User: A proline on a strand of my target, a phage head-tail adapter protein from Bacillaceae, lies beside a leucine, with charged residues around them. I have an 89-residue minibinder for that site.

Target: MWKNEYKPPRLKSSDLRIPVTFYEYEEKQGPLPGQKEKKILFECLAKIDGIWLKDMERAKQNGTLSEVTVIIRDPIGSYVPTNKHYIEINDDLYPDHYNIKHVQPDVQDRSFINIIGKLAS

Starting binder: SSPEEIARFILDNALLAKLSMRILREINRKSGKTLIKVFEGLVKITKERGNKRLERFFESVLRMAKRGDPLEHSLEGVVALIYDLAKNQ

Modelled complex:
């Protein structure tokens, strides 16, 4: 008496395999005013999602993706992503840096968060 | 076994994903300092072997371990990556 129940695929921690670094710019300490340096805020493993057919065609012409979705485990107090922060992806497929646009919990499992990043200027 | 010997074992037996996962979880549960030393070993060995992709990857995980963030779920990604790379050679 087995029920045949369709369920959509669920995200698993083993799907998060791409190292990402979250950072911001802050004033450099020293005698020279106005210099800024990269301050690493958090590092973790992620899944990168957001290659759509339209984005792939633009990427072929321009060599970049305009937006990515970075999926991570919710850091819960270790780090709070904000729209002032940047993302560096440690993968040759994603050489550009991204600025966080917004963050939302994953619809199916709130222990994951989806971070939308836009190509940094 | 030393942390470096454990690191070498994990790399040399990458297809034994369940064993690697058990080993890393047990070390993580008992001693974060030992886990750091295991990842230092993984960086060292992959550097010696000229595997720059894995070296960079393990350097990133080593920084995560030194930062003191919970690594339990990250270890799943580590083992899965090592397994997939070994399987697809």
């Amino acid at each position: 008496m087995w029920k045949n129940e369709y369920k959509p695929p669920r995200l698993k921690s083993s799907d998060l395999r791409i190292p990402v670094t979250f950072y911001e710019y802050e004033e450099k300490q020293g005698p020279l005013p106005g210099q800024k340096e990269k301050k690493i805020l958090f590092e973790c493993l992620a899944k990168i999602d957001g290659i759509w057919l339209k984005d792939m065609e633009r990427a072929k012409q321009n060599g970049t993706l305009s937006e990515v979705t970075v999926i991570i485990r919710d850091p819960i107090g270790s780090y709070v992503p904000t729209n002032k922060h940047y993302i560096e992806i440690n993968d040759d497929l994603y050489p550009d840096h991204y600025n966080i646009k917004h963050v939302q919990p994953d619809v199916q499992d709130r222990s994951f968060i989806n971070i939308i990043g836009k190509l940094a200027s | 076994s030393s942390p470096e010997e454990i690191a070498r074992f994990i790399l040399d037996n990458a297809l034994l994903a369940k064993l690697s996962m058990r080993i890393l979880r047990e070390i993580n549960r008992k001693s974060g300092k030992t886990l750091i030393k295991v990842f230092e070993g993984l960086v060292k060995i992959t550097k010696e072997r000229g595997n720059k992709r894995l070296e960079r990857f393990f350097e990133s995980v080593l920084r995560m371990a030194k930062r003191g963030d919970p690594l339990e779920h990250s270890l799943e990604g580590v083992v899965a990556l090592i397994y997939d790379l070994a399987k697809n050679q």

How does it sit?

Advisor: Its fourth helix covers the target's P19 and L45 and pairs with E43 and D92, while its fifth runs past the target's S13, S14 and R17. All structures here are computed, so every effect on binding is a prediction, not a measurement.

User: Does mutating the binder from R to Y at position 56 and R to L at position 67 improve complementarity?

Advisor: No, predicted binding worsens sharply. R56 hydrogen-bonds to the target's N90 and forms a salt bridge with D92, while R67 pairs with E43. The variant has no reliable pose. Losing positive charges opposite acidic residues probably hurts, though the mutations' effects can't be separated.

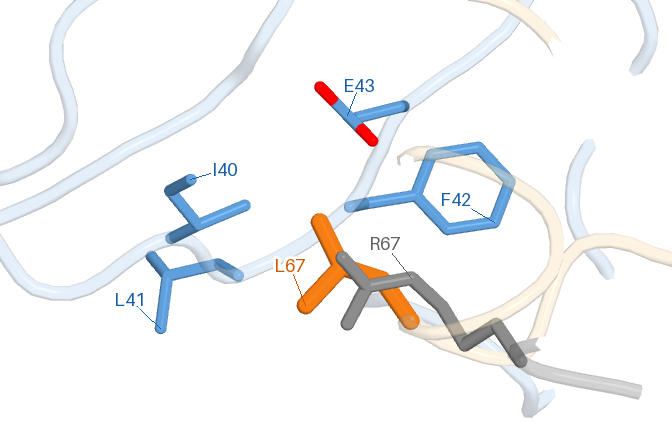
R to L at position 67, overlaid on the earlier pose near target F42 and E43, with the old side chain gray, the new orange and the target blue. In every panel, a dashed line is a polar contact in that particular model; the text counts only contacts that most of the models share.

User: Imagine the starting design with E to Y at position 76 and D to E at position 84. How would affinity compare?

Advisor: Predicted affinity is much lower. E76 rests against the target's S13 and S14, and D84 pairs with its R17. The variant can't be placed with confidence. Tyrosine may crowd the serines, or the longer acid may misalign the salt bridge.

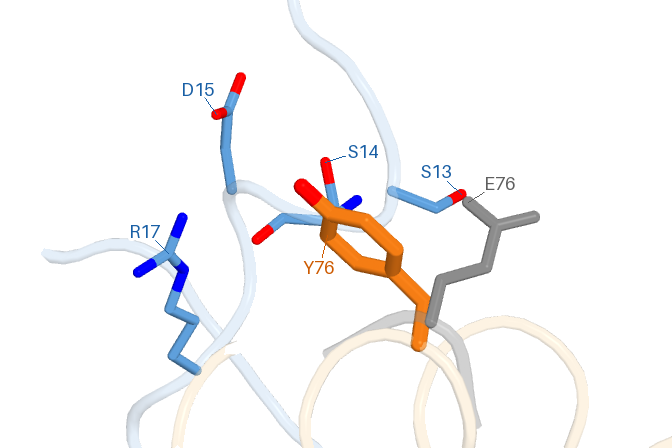
E to Y at position 76, overlaid on the earlier pose near target S13, S14 and R17.

User: I'm thinking about H to L at position 73. Worth it?

Advisor: Probably not; binding is predicted to fall steeply. The binder's H73 lies against the target's R73, and with leucine the pose is uncertain. A flat, polar ring may suit an arginine neighbor better than a branched hydrocarbon does.

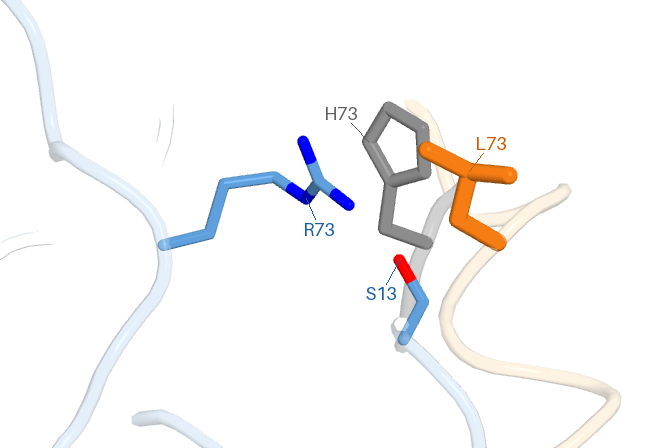
H to L at position 73, with target S13 and R73.

User: Is H to Q at position 73 an upgrade?

Advisor: No, it's a predicted downgrade, though milder than leucine. No dependable pose emerges. Glutamine keeps polarity but lacks the ring, suggesting that both matter beside the target's R73.

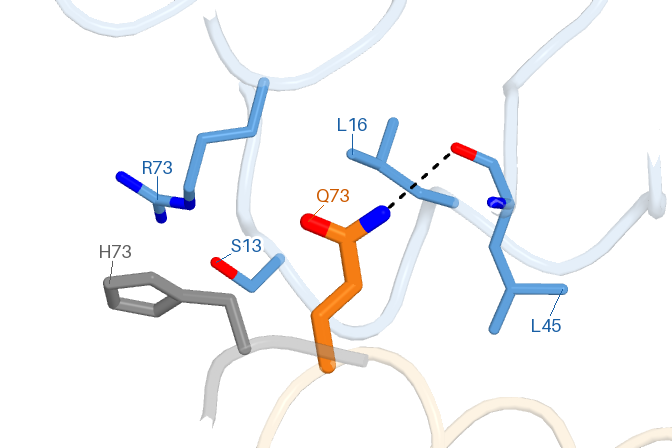
H to Q at position 73, with target S13, L16, L45 and R73.

User: Is F to L at position 57, with R to V at position 63, expected to enhance or reduce affinity?

Advisor: It's expected to reduce it. F57 covers the target's P19 and L45, and R63 lies along E43 in a salt bridge. Valine can't supply that charge, and leucine may fit differently, but with paired mutations and an unresolved pose, the cause stays open.

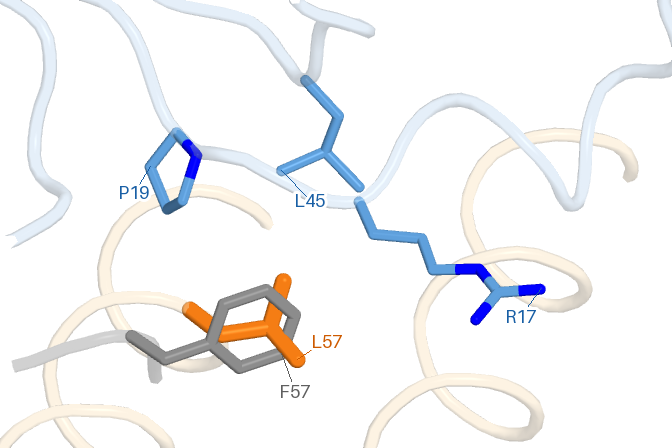
F to L at position 57, with target R17, P19 and L45.

User: Does R to S at position 56 improve the fit?

Advisor: No, modeled binding worsens greatly, and the placement is unreliable. Serine is short and neutral, so it probably can't replace arginine's links to the target's N90 and D92. Here, changing R56 alone is enough for a large loss.

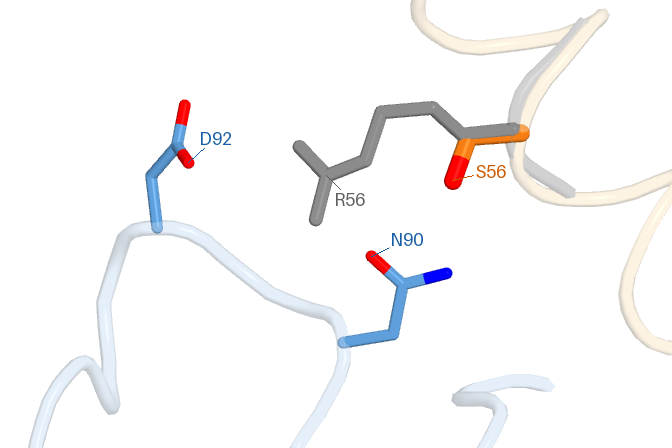
R to S at position 56, overlaid on the earlier pose near target N90 and D92.

User: Suppose the only difference is F to Y at position 57. How does affinity compare?

Advisor: It's predicted to be far lower, with no trustworthy pose. Phenylalanine meets the target's nonpolar P19 and L45, where an added hydroxyl may lack room or a hydrogen-bonding partner.

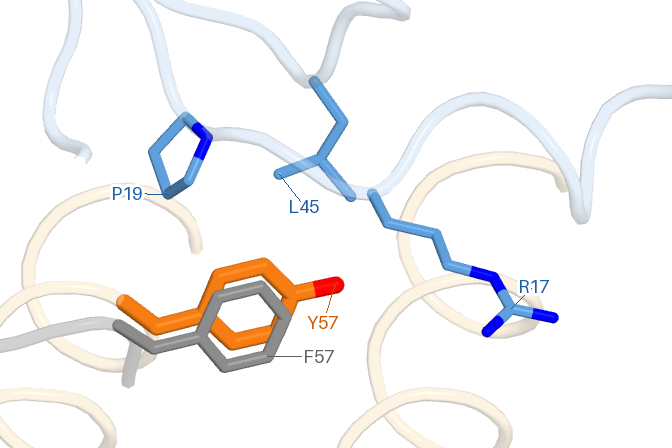
F to Y at position 57, with target R17, P19 and L45.

User: Is R to A at position 63, with L to F at position 81, worth trying?

Advisor: Probably not; a drop in binding is predicted. Alanine gives up R63's salt bridge to the target's E43, and phenylalanine adds bulk where L81 only grazes its R17. The pose is unsettled, and either mutation could be responsible.

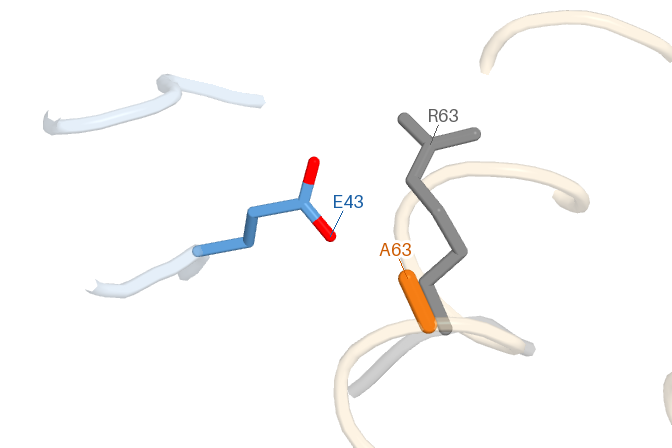
R to A at position 63, with target E43.

User: Are S to P at position 74 and G to A at position 77 together an upgrade?

Advisor: Yes, a predicted upgrade, and this becomes the best design so far. Both positions are in the fifth helix and touch the target only lightly, before and after: 74 at L45, and 77 at S13, S14, L16, R17 and L45.

The contacts change elsewhere. The binder's F57 and L81 now press against the target's R17, and R67 hydrogen-bonds to E43's backbone. The binder's S60 loses its hydrogen bond to N90, and E76 leaves S13. Alanine favors helices more than glycine, and proline can suit a helix's first turn, so a firmer helix may seat better. Neither mutation can be credited alone.

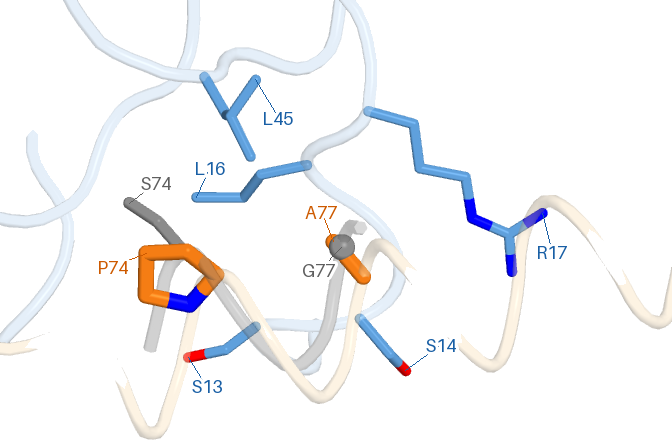
S to P at position 74 and G to A at position 77, with target S13, S14, L16, R17 and L45.

User: Building on that design, is E to K at position 40 expected to enhance or reduce affinity?

Advisor: The expectation is a reduction. Neither residue makes lasting contact with the target from this spot in the third helix, so contacts don't explain the result.

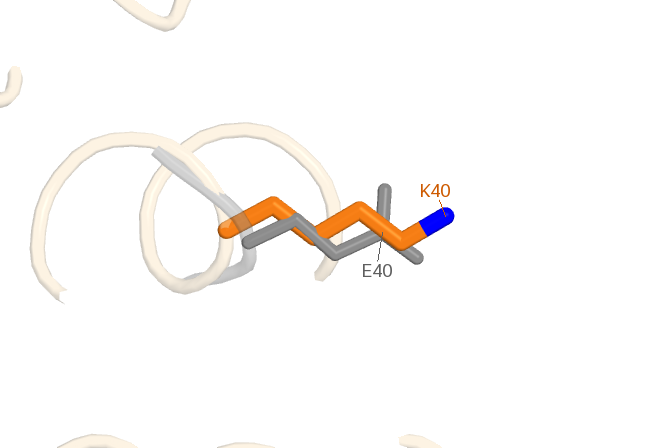
E to K at position 40, with no target residue close enough to draw.

User: Does R to Y at position 63 improve complementarity?

Advisor: No, predicted binding is much worse, and no convincing pose remains. Tyrosine can't replace R63's salt bridge with the target's E43. The valine and alanine variants also lack that charge, supporting the inference that it matters.

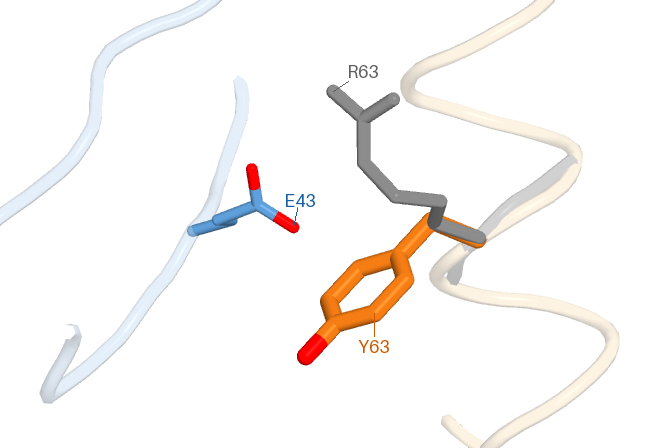
R to Y at position 63, overlaid on the earlier pose near target E43.

User: Imagine F to Y at position 57 again, now in the best design so far. How would affinity compare?

Advisor: Predicted affinity is again much lower. F57 here touches the target's R17 as well as P19 and L45, yet tyrosine still yields no clear pose. The hydroxyl seems unwelcome in both backgrounds.

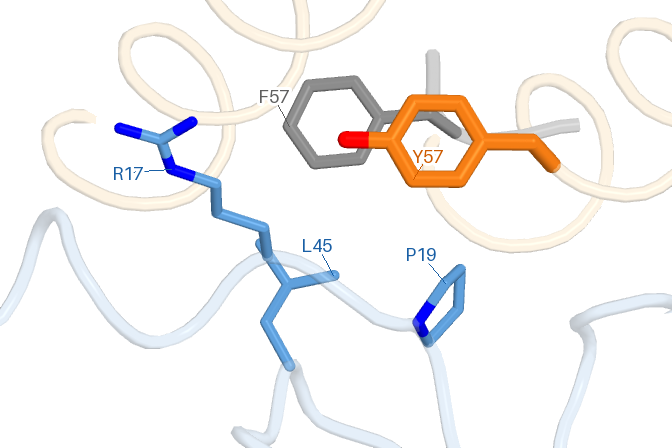
F to Y at position 57 in the updated binder, with target R17, P19 and L45.

User: What about S to L at position 60? Worth it?

Advisor: Probably, yes. A gain in binding is predicted, so leucine is carried forward. Serine, already without its hydrogen bond to the target's N90, rests only on P19. Leucine keeps that contact and reaches E43, C44 and L45, while the binder's A77 settles against S14. It likely fills a largely nonpolar space that serine leaves open.

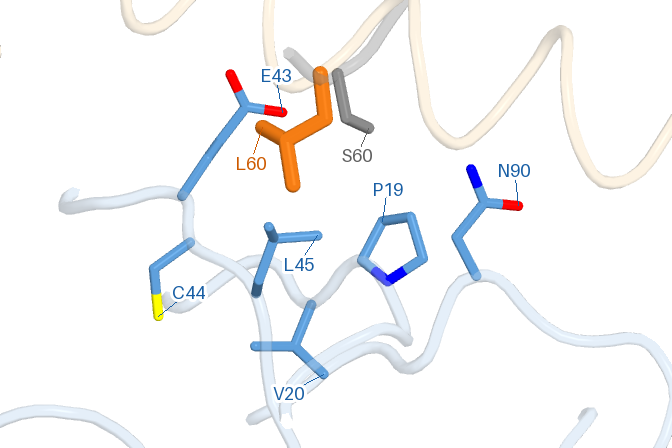
S to L at position 60, with target P19, E43, C44 and L45.

User: Is L to Y at position 60 an upgrade over the best design so far?

Advisor: No, it's a large predicted downgrade, with the pose in doubt. Leucine nestles against the target's P19, E43, C44 and L45, and tyrosine's rigid, polar-tipped ring is probably too big for that space.

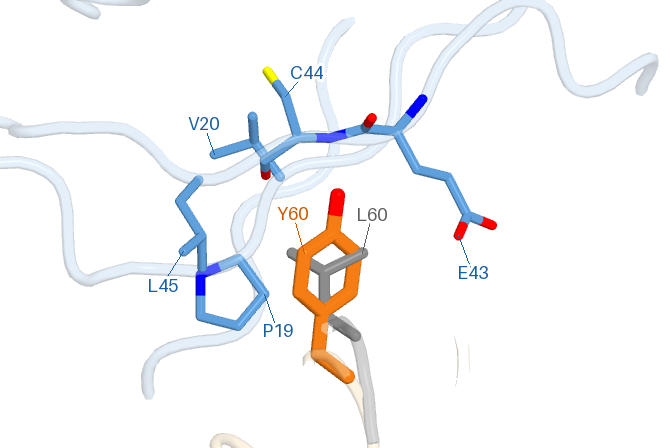
L to Y at position 60, with target P19, E43, C44 and L45.

User: Would A to N at position 77 be affinity-enhancing or affinity-reducing?

Advisor: It's expected to be strongly reducing. Alanine sits against the target's S14, whereas the asparagine variant has no secure placement. A larger, polar side chain may crowd this close approach, and asparagine also favors helices less.

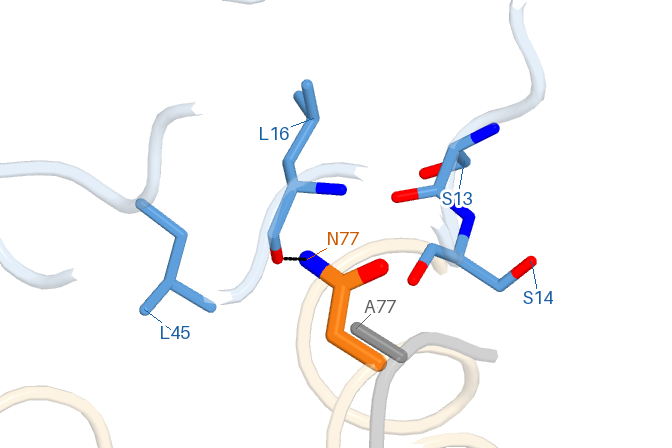
A to N at position 77, with target S13, S14, L16 and L45.

User: Does F to M at position 57 improve complementarity?

Advisor: Yes, predicted binding improves, and methionine stays. It touches the target's R17 and L45, just as phenylalanine does in the L60 design. Elsewhere, the binder's R56 now lies against N90, and R67 trades its backbone hydrogen bond with E43 for a salt bridge. A flexible, nonpolar chain may let the helix settle better, though the unchanged partners at 57 don't establish that.

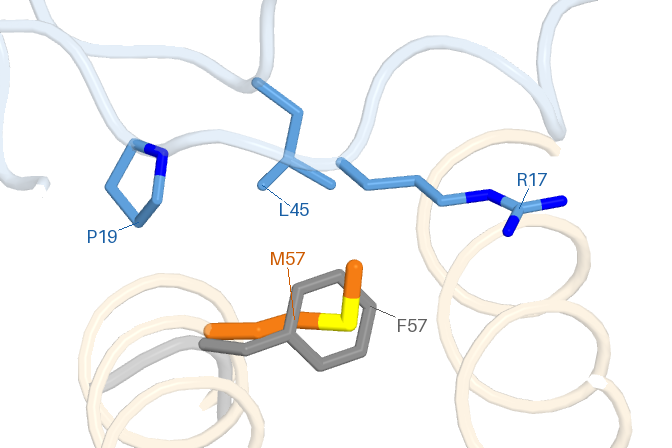
F to M at position 57, with target R17, P19 and L45.

User: Which design comes out best, and what does this target want?

Advisor: The best combines M57, L60, P74 and A77. It has a confidently modeled interface and far better predicted binding than the start.

Final binder: SSPEEIARFILDNALLAKLSMRILREINRKSGKTLIKVFEGLVKITKERGNKRLERMFELVLRMAKRGDPLEHPLEAVVALIYDLAKNQ

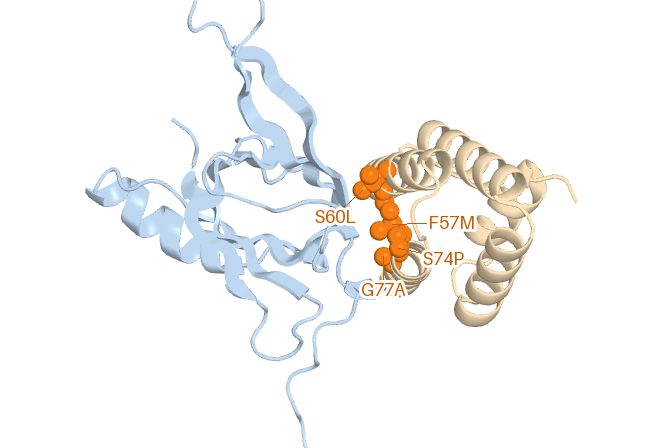
The final complex, with the target pale blue, the binder pale orange and the mutated side chains as orange spheres.

The predictions favor a nonpolar center of moderate size: leucine at binder position 60 over the target's P19, C44 and L45, and methionine at 57 against R17 and L45. Around it they favor complementary charges, with the binder's R56 facing D92, R63 and R67 facing E43, and D84 facing R17. The evidence is firmest for R56 and R63, since R67 and D84 change only alongside other mutations.

On the fifth helix, they favor proline at 74 paired with a small alanine at 77 beside the target's S14. They also favor histidine at 73, which ends up touching the target's R73 and hydrogen-bonding to S13, while the binder's L81 rests on R17. They argue against removing the interface arginines, placing tyrosine at 57 or 60, putting asparagine at 77, replacing H73 with leucine or glutamine, and assuming that a charge reversal away from the interface is harmless.